Designing a minibinder against a transposase

The site on this transposase posed a problem of mixed chemistry. Aromatic rings lay among arginines, a glutamate and a glutamine, spread over helices and loops. Such long polar side chains have tips that can take hydrogen bonds or pair with charges, and hydrocarbon stems that can be buried, so a binder could meet them in either way. The binder was an 83-residue minibinder, and a script chose its mutations. All structures and outcomes described here were computed, with predicted complexes judged at their interface, and none was measured.

The target sequence, possibly a single domain of the protein: MPTATQDGLPGLHLPHRAGPTITDQFRAFDAGHPWVYRALEQLVAERLAAGAKRVGMKALFEALRWRHPHGVKGLNNNYTALYARRLIAEHSQWACAIETRRRRSP

The starting binder: QLPSKLSRRERRRMKRGARAASRLLRRLEKGGKGARLSNEEMDRVYEDLSFLNRVKARVGAREARRVAREKTRLQRVILAISQ

In the starting model, the binder's second helix lay along target P34, W35, R38, A39 and Q42. Binder Y46 sat in the middle, touching most of these and hydrogen-bonding to target H68. The third helix met target R67 and H68, and a binder loop reached target H70. Each trial was made on the running best, initially this design.

Trial 1 was S82Y, in the binder's third helix, where the small serine rested against target R67. Once the mutation was made, the predicted interaction was undermined. The variant could not be placed on the target with confidence, so its contacts were unknown. A tyrosine ring may have needed more room than this spot offered, and the serine stayed.

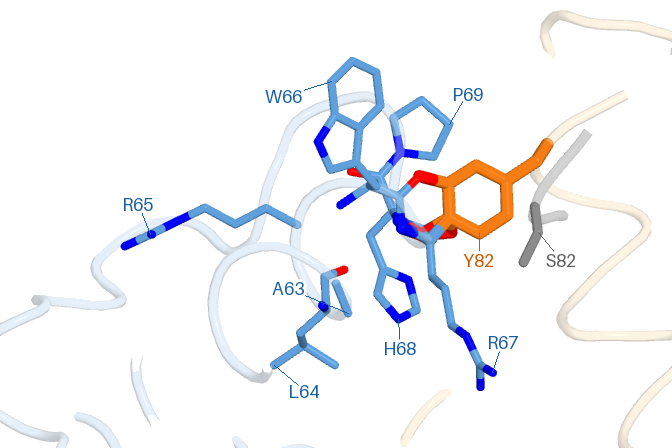
S82Y beside target W66, R67, H68 and P69, with the old side chain in gray, the new one in orange and target residues in blue. These views use one predicted model apiece and draw its polar contacts as dashes; only those that persist from model to model count as bonds in the text.

Trial 2, I78A, shortened another third-helix residue that leaned on target R67. This variant was predicted to bind worse, and it too had no reliable placement. Alanine would leave much of the arginine's stem uncovered, which was a plausible cause, though no contacts could confirm it.

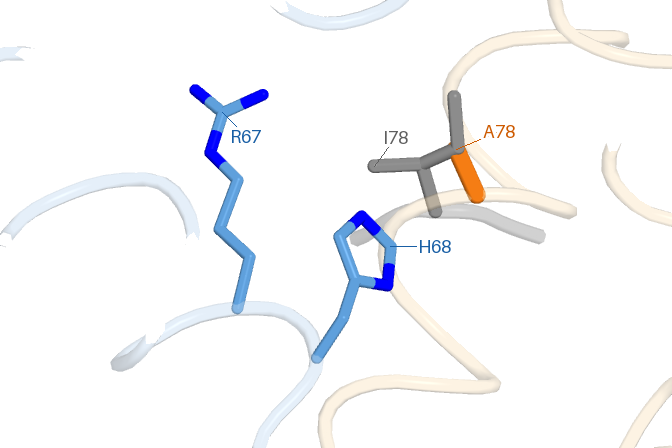
I78A with target R67 and H68.

Trial 3, N39W, replaced a second-helix asparagine that hydrogen-bonded to target W35. With the tryptophan introduced, the computed affinity fell. The docking was again uncertain. Exchanging a compact amide for a large double ring probably sacrificed the hydrogen bond and crowded the site. The starting design remained the running best.

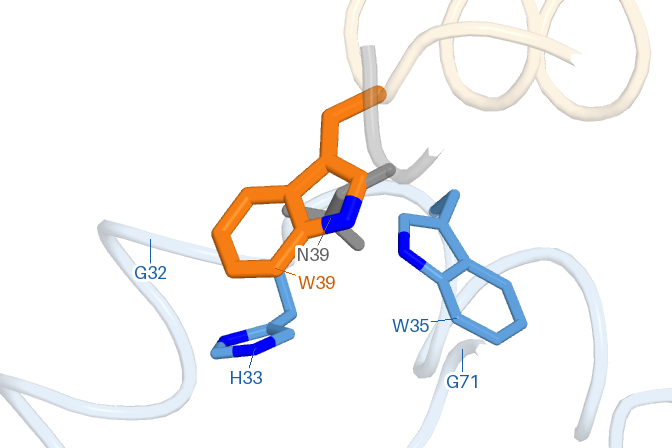
N39W near target G32, H33, W35 and G71.

Trial 4 was M42L, in the second helix, where methionine touched the rings of target W35 and H68. The predicted call was better binding. Leucine kept the contact with W35 and gave up the one with H68, so the contacts alone did not explain the gain. Leucine favors helices and has fewer rotatable bonds to immobilize, which may have helped it settle against the tryptophan. M42L was carried forward.

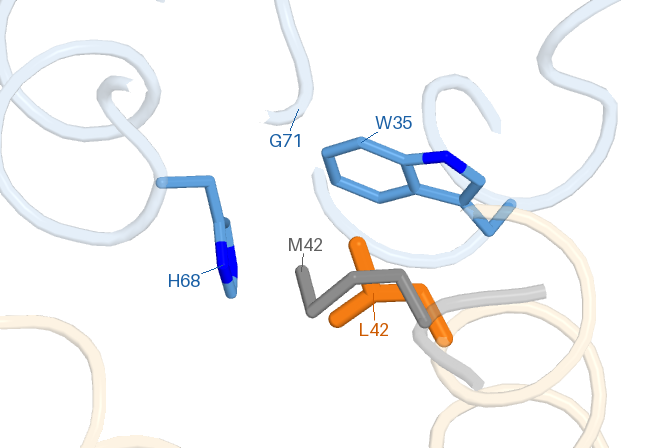
M42L with target W35, H68 and G71.

Trial 5 combined D43V and S50D on the same helix. Binder D43 lay against target P34 and W35 and hydrogen-bonded to the W35 backbone, while binder S50 now only grazed target R38 and Q42. With this pair, the binder was expected to bind about as tightly as before. Valine kept the packing without the hydrogen bond, and the new aspartate merely brushed target Q42, forming no salt bridge with R38. Binder N39 gained a hydrogen bond to the backbone of target G32 and a contact with P34, while binder Y46 lost touch with W35. Gains and losses may have cancelled, and neither mutation was kept.

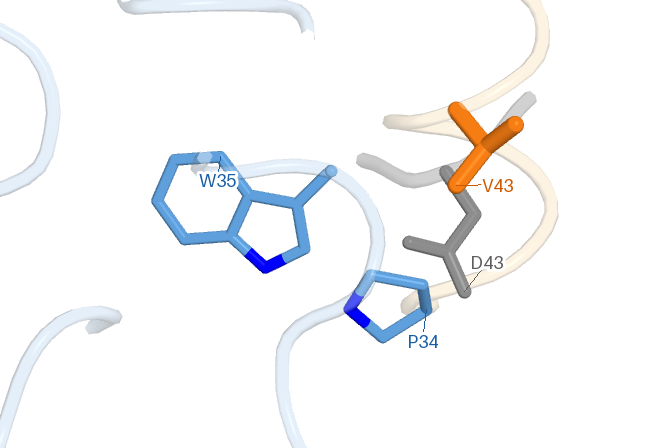
D43V with target P34 and W35.

Trial 6 made D43M and S50L, replacing the same aspartate beside target P34 and W35 and the same serine at the edge of target R38 and Q42. In the prediction, this binder outbound the running best by a wide margin. Methionine lay across target W35 and R38, and leucine nestled among target R38, E41 and Q42. Binder N39 gained the hydrogen bond to the G32 backbone, while binder E47 lost a salt bridge with R38. The likely lesson was that burying the stems of these polar target residues was worth more than an exposed ion pair. The trial could not divide the credit between the mutations, and both entered the running best.

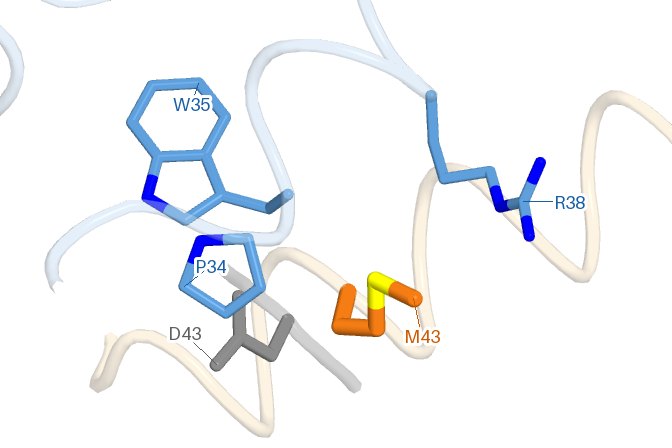
D43M with target P34, W35 and R38.

Trial 7 paired E47D with N53Q, both in the second helix. Binder E47 made glancing contact with target R38, and binder N53 hydrogen-bonded to target Q42. Once both were made, the modelled interaction was severely undermined. Neither new residue held a lasting contact, the binder shifted on the target, and binder Y46 and L50 both came away from Q42. Each mutation preserved the functional group and changed its reach by one carbon. Losing the hydrogen bond may have loosened this end of the helix, but neither change was tested alone.

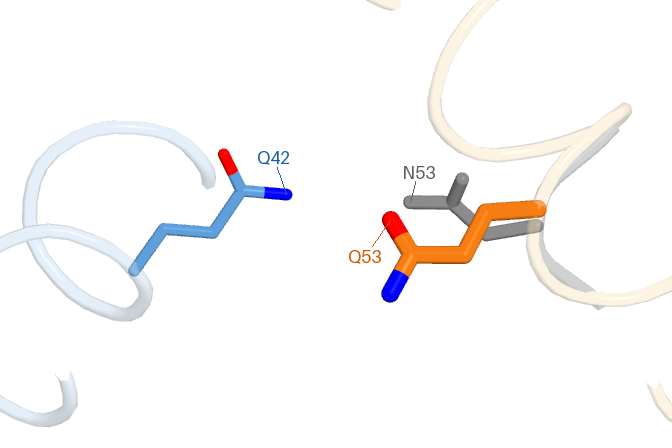
N53Q with target Q42, the old binder laid onto the new pose.

Trial 8 combined R36I and L50E. Binder R36, in the loop, lay against target H70 and hydrogen-bonded to its backbone, while binder L50 covered target R38, E41 and Q42. The prediction for this variant was far worse binding. Isoleucine still touched H70 but without the hydrogen bond, glutamate retained only R38, and binder I81 lost target H68. A carboxylate might seem a natural partner for R38, but it would also sit near the like charge of target E41 and be costly to bury. That was a possible reason, although the two mutations were not separated.

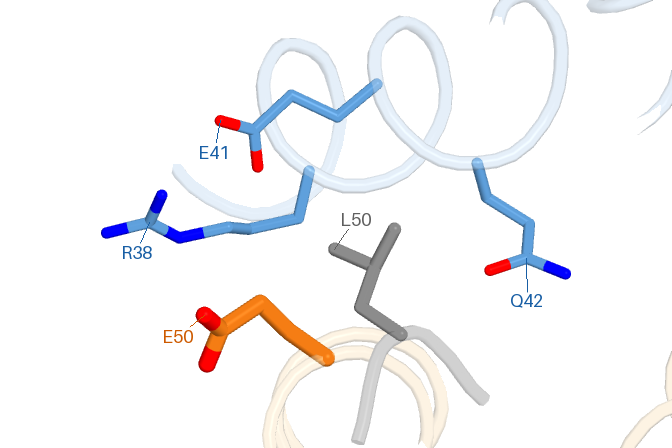
L50E with target R38, E41 and Q42.

Trial 9 made L42Y and L50D, replacing the leucine on target W35 and the leucine among target R38, E41 and Q42. With these introduced, the predicted affinity fell sharply. Tyrosine touched both W35 and H68, but aspartate scarcely reached target Q42, and binder I81 again lost H68. The ring may have intruded on the space around that histidine, while the short acid left the other patch uncovered. Either change could have contributed.

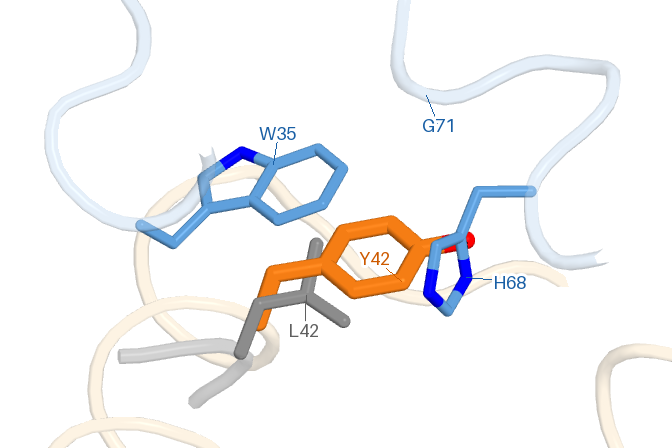
L42Y with target W35, H68 and G71.

Trial 10, I78V, took a single carbon from the isoleucine resting on target R67. The computed call was worse binding. Valine still touched R67, so the difference was presumably in how fully it covered the arginine. Together with I78A, this suggested that the position needed the length of isoleucine.

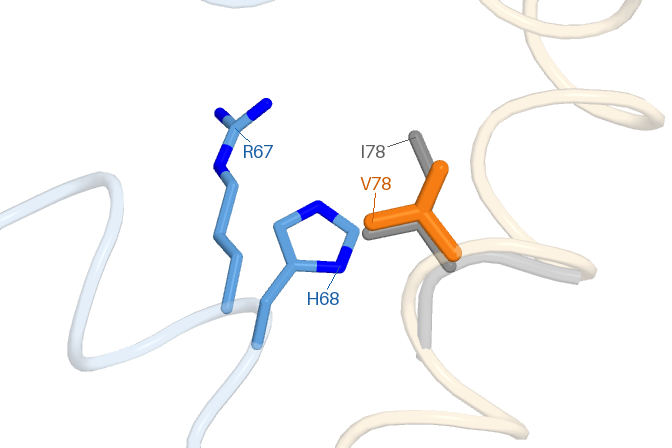
I78V with target R67 and H68.

Trial 11 joined L42A to L49F. Binder L42 sat against target W35, and binder L49, farther along the second helix, against target Q42. With both mutations, the binder was expected to bind much less tightly. No trustworthy arrangement of the complex emerged. A cavity beside the tryptophan or excess bulk beside the glutamine could have been responsible, and the pair did not distinguish them.

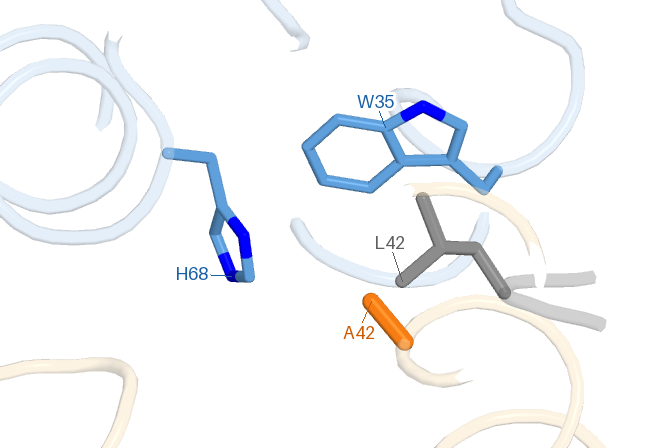
L42A with target W35 and H68.

Trial 12 made L42F alone, again replacing the leucine against target W35. This binder was predicted to underperform the running best by a large margin. Its position on the target was uncertain, so no new contacts could be trusted. Phenylalanine is hydrophobic, like leucine and methionine, so shape was the likelier problem. A broad, rigid ring seemed to suit this space poorly, which also fitted the tyrosine variant.

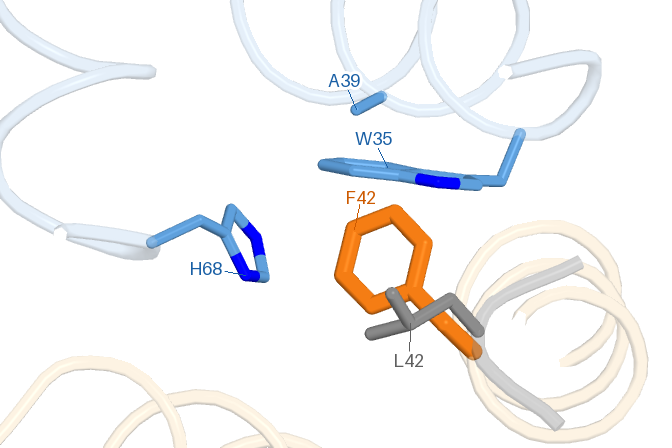
L42F with target W35, A39 and H68, the variant laid onto the earlier design's pose.

Trial 13, L50A, trimmed the leucine that covered target R38, E41 and Q42. Once it was made, the predicted interaction was weakened. Alanine made no persistent contact with the target. Because this mutation came alone and added no charge, it supported the inference that the leucine's packing had contributed to the gain in trial 6.

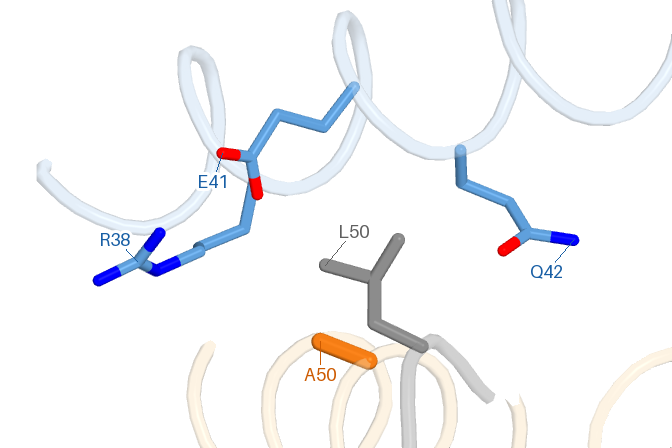
L50A with target R38, E41 and Q42.

Trial 14, R36T, removed the loop arginine that touched target H70 and hydrogen-bonded to its backbone. This variant was modelled to bind about the same. Threonine held no regular contact with the target, so the arginine's interactions apparently added little, perhaps because fixing a flexible side chain cost as much as it earned. This also made L50E the likelier cause of the loss in trial 8. The running best kept R36.

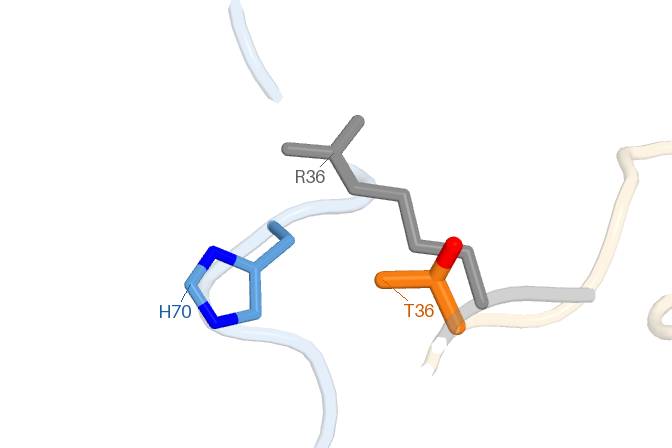
R36T with target H70.

Trial 15 was I81L, in the third helix, where isoleucine pressed against target H68. With leucine introduced, the computed affinity held steady. The new side chain lightly touched the target from R67 through H70. Binder Y46 and S82 gained hydrogen bonds to R67, the latter between backbones, and binder E47 regained its salt bridge with R38, while binder N53 lost its bond to target Q42. These rearrangements appeared to balance, and the mutation was not adopted.

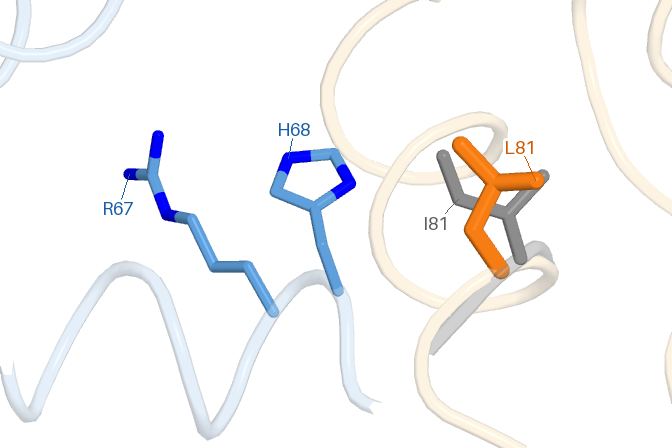
I81L with target R67 and H68.

Trial 16, N39Q, lengthened the asparagine that now touched target W35 and hydrogen-bonded to both W35 and the G32 backbone. The predicted call was far worse binding. Glutamine kept the W35 interactions but lost G32, and a new hydrogen bond from binder S82 to the backbone of target R67 did not compensate. The extra carbon probably put the amide out of register. The G32 bond may not have been the whole explanation, since gaining it in trial 5 had brought no net benefit.

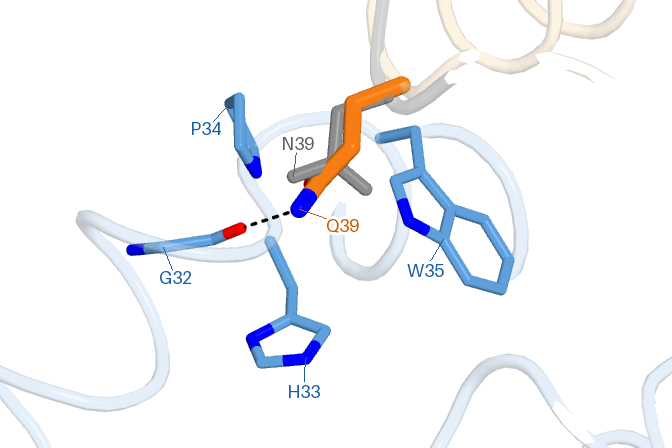
N39Q with target G32, H33, P34 and W35.

Trial 17 combined N39T and L50S, replacing the asparagine bonded to target G32 and W35 and the leucine spanning target R38, E41 and Q42. With these mutations, the binder was expected to bind far less tightly. Threonine touched only target P34 and made neither hydrogen bond, and serine just skimmed E41. Both side chains were probably too short for their jobs, though their shares of the loss were unknown.

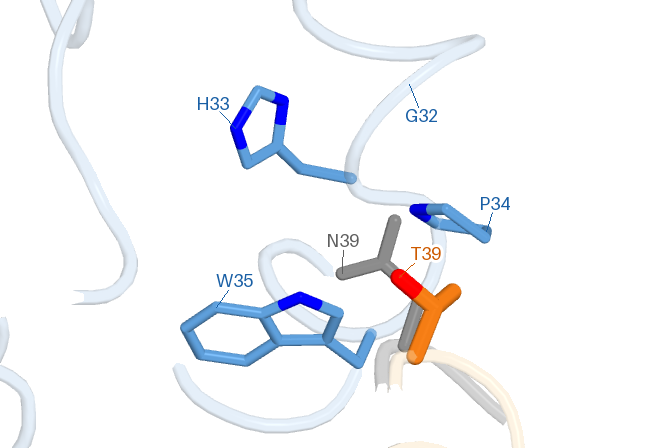
N39T with target G32, H33, P34 and W35.

Trial 18 paired E47G with L50F. Binder E47 was only lightly in touch with target R38, and binder L50 filled the space among target R38, E41 and Q42. In the model, this binder underperformed the running best. Glycine lost touch with the target, while phenylalanine kept E41 and Q42, reached target A45 and H91, and left R38. The wider reach may not have repaid uncovering the arginine, or glycine may have destabilized the helix. Neither mutation was kept.

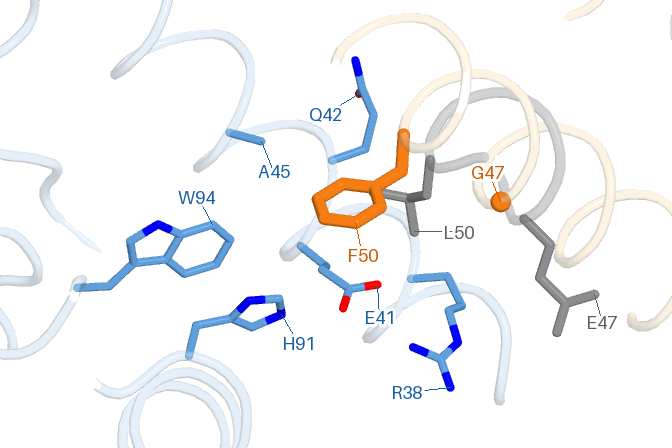
L50F and E47G with target R38, E41, Q42, A45, H91 and W94.

The overall best was the design from trial 6, carrying M42L, D43M and S50L. It was predicted to bind far better than the starting design, and its interface was modelled with confidence.

The final binder: QLPSKLSRRERRRMKRGARAASRLLRRLEKGGKGARLSNEELMRVYEDLLFLNRVKARVGAREARRVAREKTRLQRVILAISQ

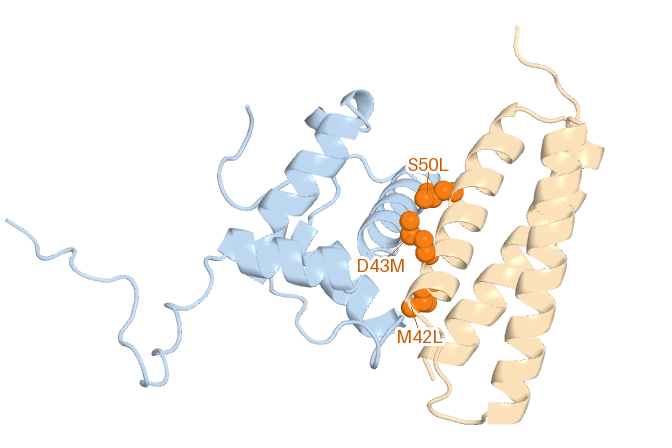
The whole final complex, with the target in pale blue, the binder in pale orange and the side chains that differ from the start as orange spheres.

For this target, the predictions favored a helix that laid nonaromatic hydrophobic side chains over target W35 and the stems of R38, E41 and Q42. On the binder, that meant leucine at 42, methionine at 43 and leucine at 50, surrounding Y46, which was central in the model but never mutated. Binder L49 and N53 met target Q42, though each was changed only as part of a pair. Position 39 favored asparagine, whose short amide reached both target W35 and the G32 backbone. On the third helix, the predictions preferred isoleucine at 78 and serine over tyrosine at 82, both against target R67, and accepted isoleucine or leucine at 81 near H68. The loop arginine at 36 appeared dispensable.

The predictions argued against aromatic rings at binder positions 39, 42 and 82, a longer amide at 39, and shorter side chains at 50 or 78. Acids at 50 never appeared in an improved design, despite the nearby arginine. Although the site carried several charges, the models mainly rewarded well-fitted hydrophobic cover, supported by polar side chains of the proper length.